Designing a minibinder against a Caenorhabditis globin domain protein

Our target is a GLOBIN domain-containing protein from Caenorhabditis.

Target sequence: MIQKSLQDFLTVPKTEEKIRQLVALATEVPLKDVGITFSWKEVLDEQQQEEFNIFIANVLTSYFKVNTKPCDIEELEYFWEIVNRITCNH

Starting minibinder: SDERLREVVINLAEGVIDKDKEAQEEALRVYREMLKSGEVGDEIDLIIFFEGVQEAARRKGVTSIREPLKIANSAFSQMVRVRDEVNQ

The two are predicted to dock like this:
Amino acid sequence: MIQKSLQDFLTVPKTEEKIRQLVALATEVPLKDVGITFSWKEVLDEQQQEEFNIFIANVLTSYFKVNTKPCDIEELEYFWEIVNRITCNH
Amino acid sequence: SDERLREVVINLAEGVIDKDKEAQEEALRVYREMLKSGEVGDEIDLIIFFEGVQEAARRKGVTSIREPLKIANSAFSQMVRVRDEVNQ
Repeated sequence: MIQKSLQDFLTVPKTEEKIRQLVALATEVPLKDVGITFSWKEVLDEQQQEEFNIFIANVLTSYFKVNTKPCDIEELEYFWEIVNRITCNH
Repeated sequence: SDERLREVVINLAEGVIDKDKEAQEEALRVYREMLKSGEVGDEIDLIIFFEGVQEAARRKGVTSIREPLKIANSAFSQMVRVRDEVNQ
């Protein structure tokens, strides 16, 4: 019981941090600037947003096994929404 | 190993930058062999992957802020395709 809850707890923070690192790398902003309300749309132009949406959708689908299309990412605004899609749909 | 996977990603990404199809296929051949032998698992280490792409971009003198993302999309898609082929 307690061990199962601790394992879930440790896994969730690791997932969020992994996505934070990827988002920081993909947008070329410092990791510390990728907060809960970070919006890649404020730093990427329209063409760059298309590439971002494709990449994140591919990662969510192929790595996290959450069926995601670029249009699903296009409709999001904030970093926490990407993380939430993984944690709530897994 | 992590170092060998990083090397494959660097070589693949350099091939993408150079538009060198033969270099890309050679890197993917090595990746395919690593998958078949069990040296790497089905889960692509995303940090090693993206760091390899960034290193390749640095080596090739890519200075555009957004070019690494285009390179990453091409390289990742090819690795996923090879992985899926091996698993079939």

Every structure and outcome here is computed; none is measured in an experiment.

We begin with F76M, and its predicted binding is worse than that of the parent, meaning the best design so far. In the binder's fourth helix, F76 rests against target F55, N58 and V59. With methionine, the binder has no reliable placement, so the ring may be an anchor here.

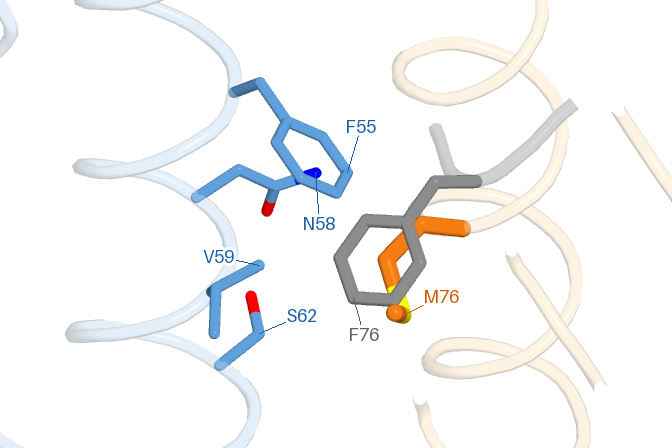
F76M beside target F55, N58, V59 and S62, with the old side chain gray, the new one orange and target residues blue. Throughout, dashed lines are the polar contacts of just the one model drawn; only those that persist from model to model count as bonds in the text.

With F50R+R83I, the predicted grip neither tightens nor loosens. In the third helix, arginine trades the ring's contacts with target A26 and F55 for Q21 and L31, keeping L25. Isoleucine at 83 gives up a hydrogen bond to the target's S62 backbone but removes a positive charge near its K65. Gains and losses may cancel.

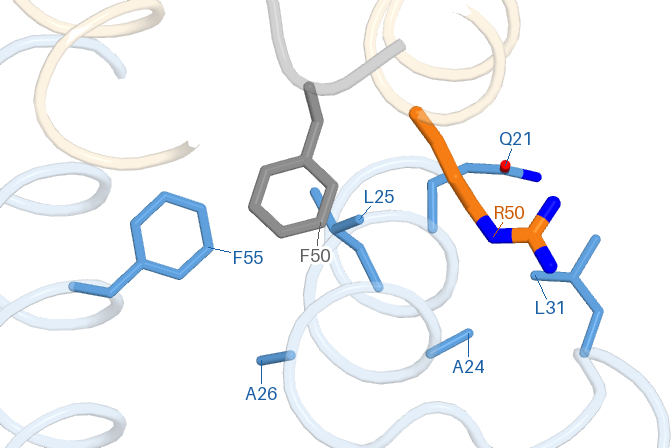
F50R with target Q21, L25, A26, L31 and F55.

For L46Q+N73L+F76W, the prediction is a large setback, with no dependable pose. Glutamine puts a polar group where leucine meets target Y63, and tryptophan adds bulk beside F55. Leucine at 73 cannot make asparagine's hydrogen bonds to the target's E51 side chain and E51 and F55 backbone. Any of these could be responsible.

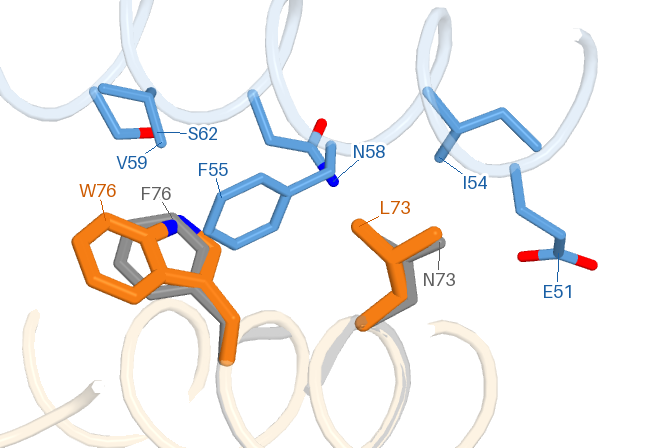
N73L and F76W, laid onto the earlier design's pose, with target E51, F55, N58 and V59.

F50Y+R66Y makes for a far better binder in the model. Tyrosine at 50 keeps target L25, A26 and F55 and adds L22. In the fourth helix, R66 touches only target Q48, while tyrosine spreads across Q47, Q48 and E51. Broader packing plausibly explains the gain, though this design cannot divide the credit. It becomes the parent.

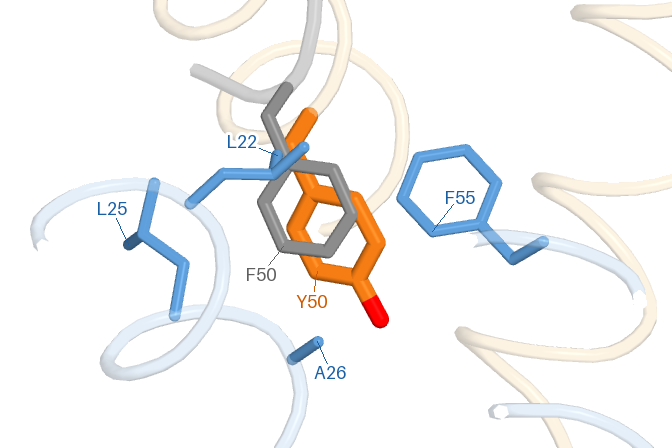
F50Y with target L22, L25, A26 and F55.

I47V+Q54R+K70E is predicted to leave us a far poorer binder. Valine keeps target Q21 and L25, and arginine only grazes L25 and E28. The clearest suspect is K70E, which replaces a positive charge with a negative one beside the target's acidic E51.

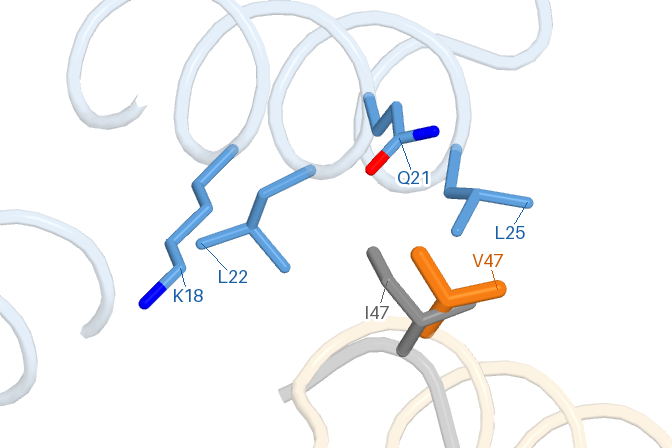
I47V with target K18, Q21, L22 and L25.

Set against the parent, Q54K+T63E+L69F is predicted to bind far worse. Lysine gains a hydrogen bond to the target's L25 backbone, and binder loop position 63 stays off the interface. Phenylalanine at 69 gains target A26 but loses F55, and binder N73 loses its bonds to target E51. The larger ring may be displacing its neighbors.

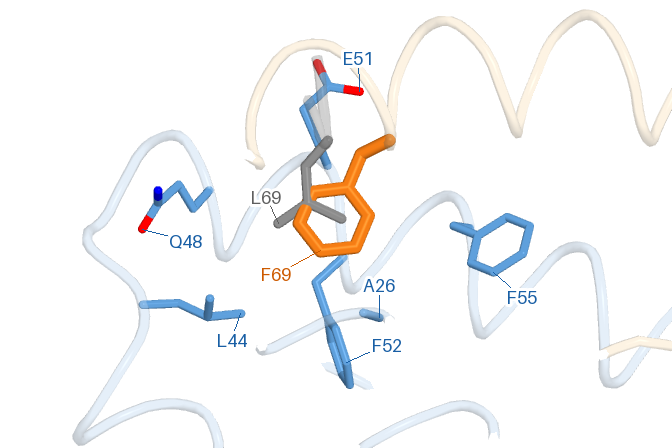
L69F with target A26, E51, F52 and F55.

With N73D alone, the modelled grip loosens sharply. Aspartate still touches target I54 and F55 and finds a hydrogen bond to N58, but the bonds to E51 and the target backbone disappear. The shape hardly changes, so the likely cause is chemistry: aspartate cannot donate hydrogen bonds as the amide does, and it brings negative charge near target E51.

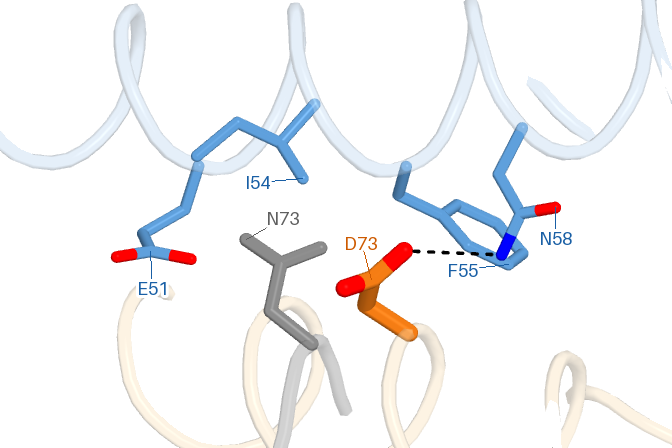
N73D with target E51, I54, F55 and N58.

I44L+F49W+Y66D comes out as a large predicted setback, and the pose is uncertain. In the parent, binder I44 only brushes target Y63, while F49 leans on F55, where tryptophan may be too big. Aspartate at 66 replaces a broad ring with a short acid near target E51, another plausible cost.

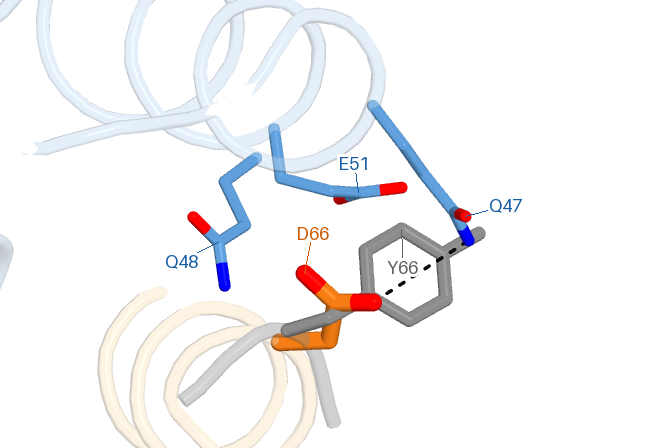
Y66D with target Q47, Q48 and E51.

E43M makes for a better predicted binder. This loop glutamate lies against target Y63; methionine keeps that contact and reaches F9. Nearby, binder I44 gains packing and a backbone hydrogen bond with Y63, and binder D45 forms a salt bridge with target K18. An uncharged, flexible side chain seems to suit this aromatic patch, and we carry M43 forward.

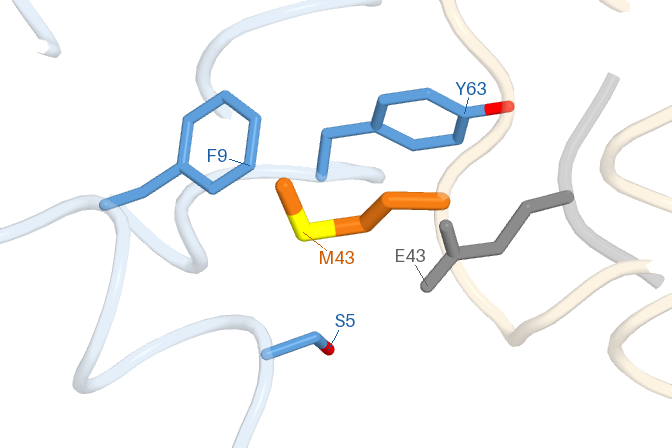
E43M with target S5, F9 and Y63.

L46R+L69K is expected to leave the binder far poorer, and no convincing complex emerges. Binder L46 sits against target L22, V59 and Y63, and L69 against E51 and F52. Pushing charges into these largely hydrophobic sites is probably costly, even with an acid nearby.

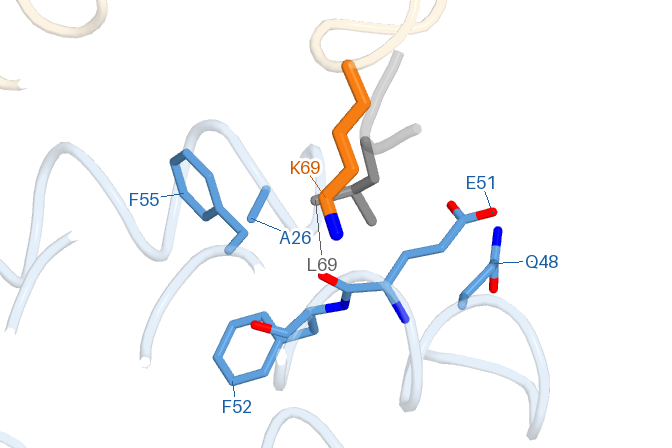
L69K with target A26, E51, F52 and F55.

Compared with the parent, I47V+E51V+L69H is also predicted to bind far worse. The shorter valine at 47 keeps target Q21 but loses L22 and L25, while valine at binder position 51 still touches L25. Histidine adds target L44 and a hydrogen bond to the A26 backbone, but may be too polar for leucine's place. New contacts do not guarantee a gain.

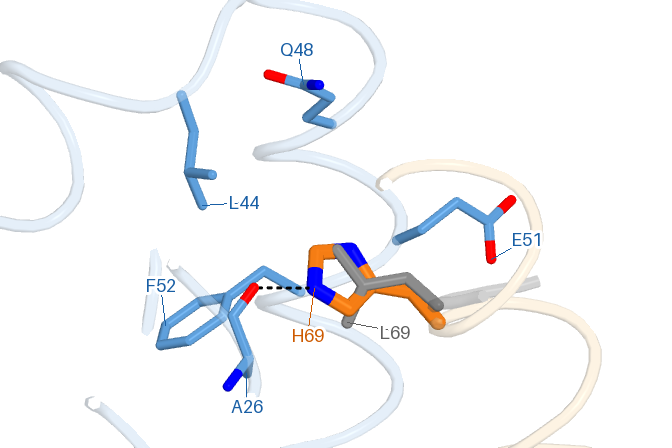
L69H with target A26, L44, E51 and F52.

With D42N+P68V+F76M, the predicted grip tightens, and this is our new parent. Methionine keeps the ring's partners, target F55, N58, V59 and Y63. Loop position 42 still only skims Y63, and 68 makes no lasting contact, though replacing proline may steady the fourth helix. Binder L46, I65 and L69 gain target F64, L44 and F55 respectively, while some other contacts fade. Remember that F76M alone did worse in the starting design: its effect may depend on context, or its companions may supply the gain.

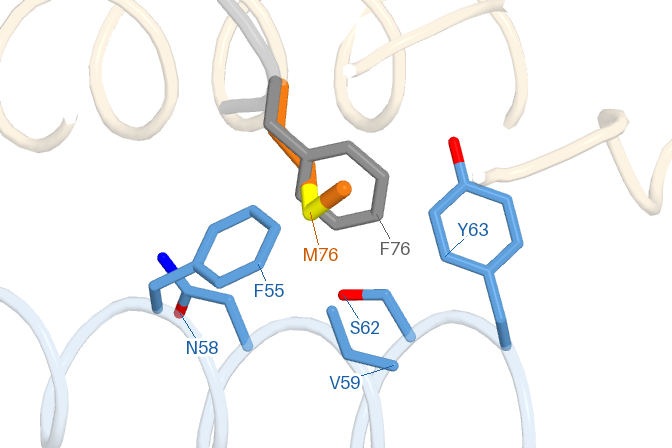
F76M with target F55, N58, V59, S62 and Y63.

For K70N+A72M, the model reports a large setback and cannot settle on a pose. Asparagine removes the positive charge beside target E51. Methionine demands room where a small alanine meets target F55, so crowding is another possibility.

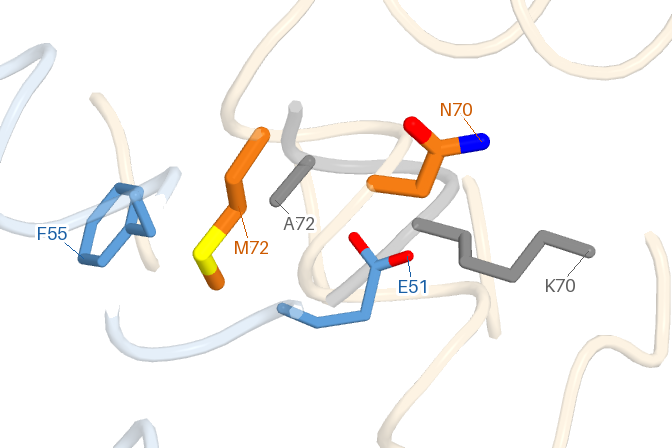
A72M and K70N with target E51 and F55.

N42V+D45Q+V80L makes for a far worse predicted binder. Valine at 42 loses a marginal contact, glutamine gives up the salt bridge to target K18, and leucine at 80 keeps S62 but loses Y63. Binder M43 and L46 also leave target F64, suggesting that this whole end of the interface loosens.

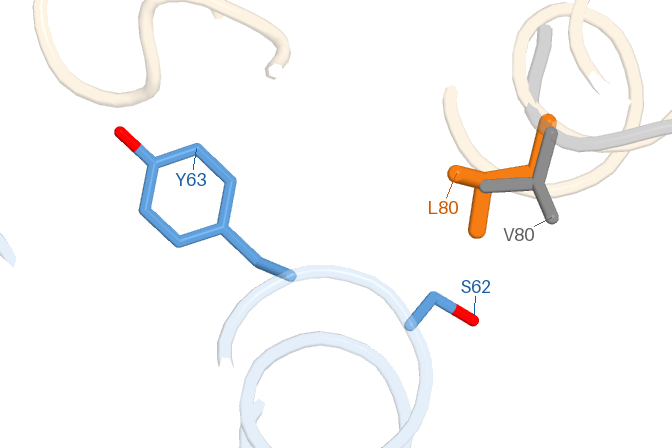
V80L with target S62 and Y63.

I65Y+N73H is predicted to leave the binder far poorer, without a trustworthy placement. Tyrosine adds bulk where isoleucine fits against target E28, L44 and Q48. Histidine can donate hydrogen bonds, but its ring may not reproduce asparagine's geometry at target E51 and F55.

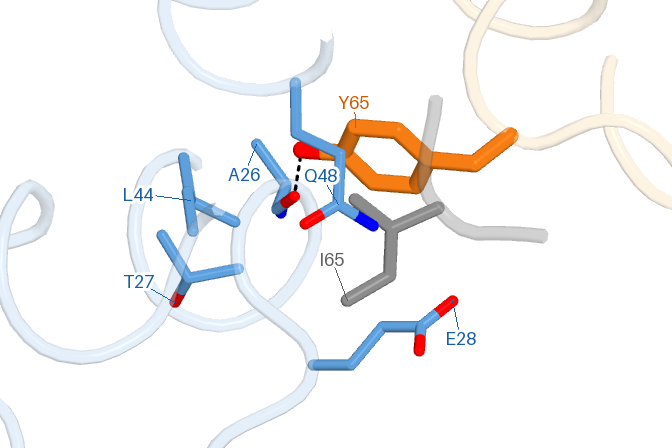
I65Y with target E28, L44 and Q48.

For N42D+M43Q+I65V, predicted binding is about equal to the parent's. Position 42 remains peripheral. Glutamine loses target F64 but keeps Y63 and bonds to its backbone, perhaps compensating, while valine keeps target E28 and Q48 without L44. We stay with the parent.

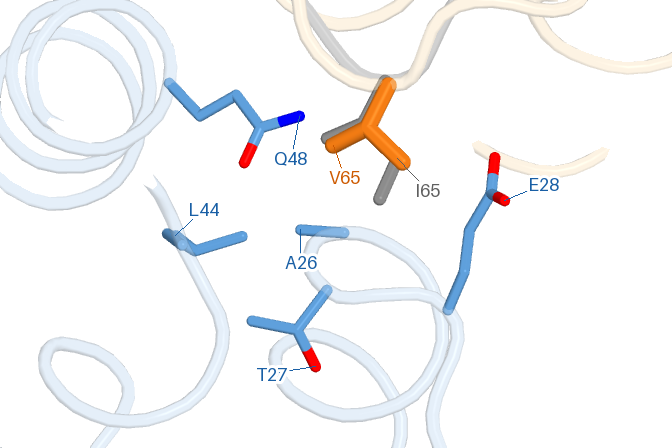
I65V with target A26, T27, E28, L44 and Q48.

With L46K+Y50F+V80M, the modelled grip loosens greatly, and the pose becomes unreliable. Lysine brings charge against target L22, Y63 and F64, making it a natural suspect. But position 50 also loses its hydroxyl, and position 80 grows longer beside target S62 and Y63.

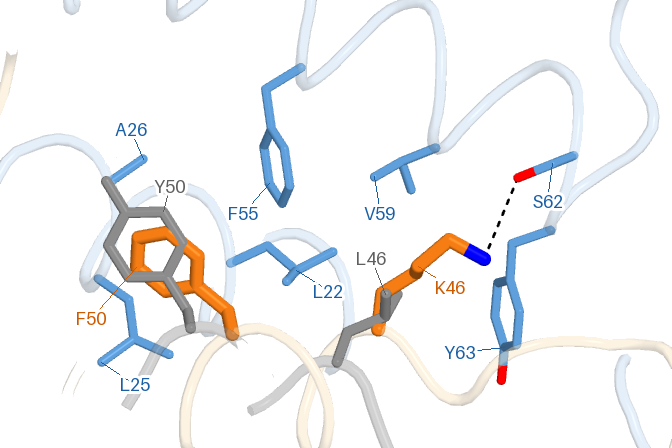
L46K and Y50F with target L22, L25, F55 and Y63.

M43G+L69F+R83I amounts to a large predicted setback. Glycine gives up most of the contact with target Y63 and F64, and isoleucine loses the bond to S62. Phenylalanine touches more target residues than leucine but again loses F55, and binder M76 leaves F55 and N58. Contact around target F55 may matter more than wider reach.

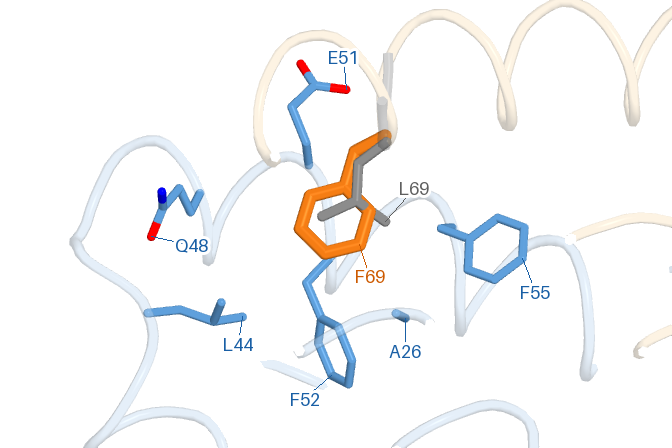
L69F with target A26, L44, Q48, F52 and F55.

Y50F on its own makes for an essentially unchanged binder in the model, so the parent stays. Phenylalanine touches the same target residues, L22, L25, A26 and F55. The hydroxyl appears dispensable, which hints that R66Y supplied much of the earlier gain from the paired tyrosines.

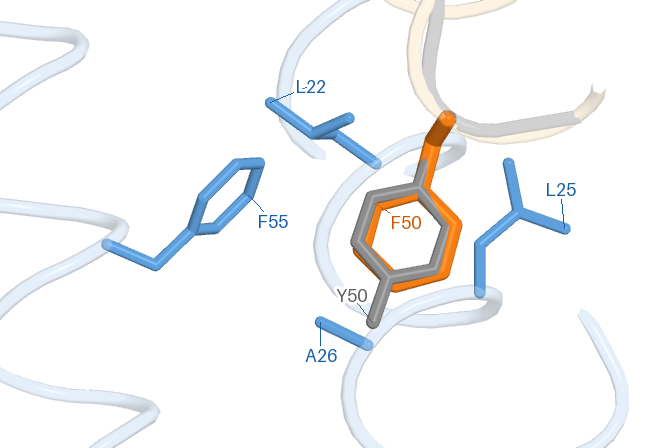
Y50F with target L22, L25, A26 and F55.

Our best design therefore carries D42N+E43M+F50Y+R66Y+P68V+F76M. It is predicted to bind far better than the start, with a confidently modelled interface.

Final sequence: SDERLREVVINLAEGVIDKDKEAQEEALRVYREMLKSGEVGNMIDLIIFYEGVQEAARRKGVTSIYEVLKIANSAMSQMVRVRDEVNQ

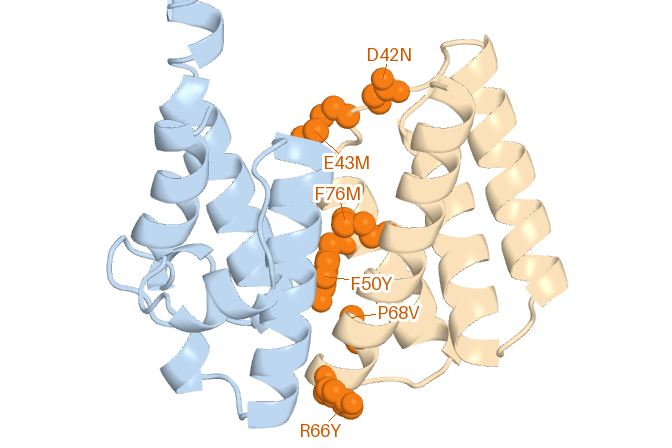
The final complex, with the target pale blue, the binder pale orange and side chains that differ from the start as orange spheres.

So what does this target want? The predictions favor hydrophobic coverage of its L22, L25, F55 and Y63. On the binder, that means leucines at 46 and 69, isoleucine at 47, and tyrosine or phenylalanine at 50, although arginine there is tolerated in one combination. Methionine at 76 serves in the final context, with small residues kept at 72 and 80. Toward the edges, the predictions favor tyrosine at 66, isoleucine or valine at 65, and methionine, or possibly glutamine, at 43.

Among polar contacts, they favor asparagine at 73 for hydrogen bonding, lysine at 70 beside target E51, and aspartate at 45 opposite target K18. They argue against acids near target E51, charges at binder positions 46 and 69, and extra bulk around target F55. Most of these preferences are inferred from combined substitutions; the most direct evidence is for methionine over glutamate at 43, asparagine over aspartate at 73, and either ring at 50.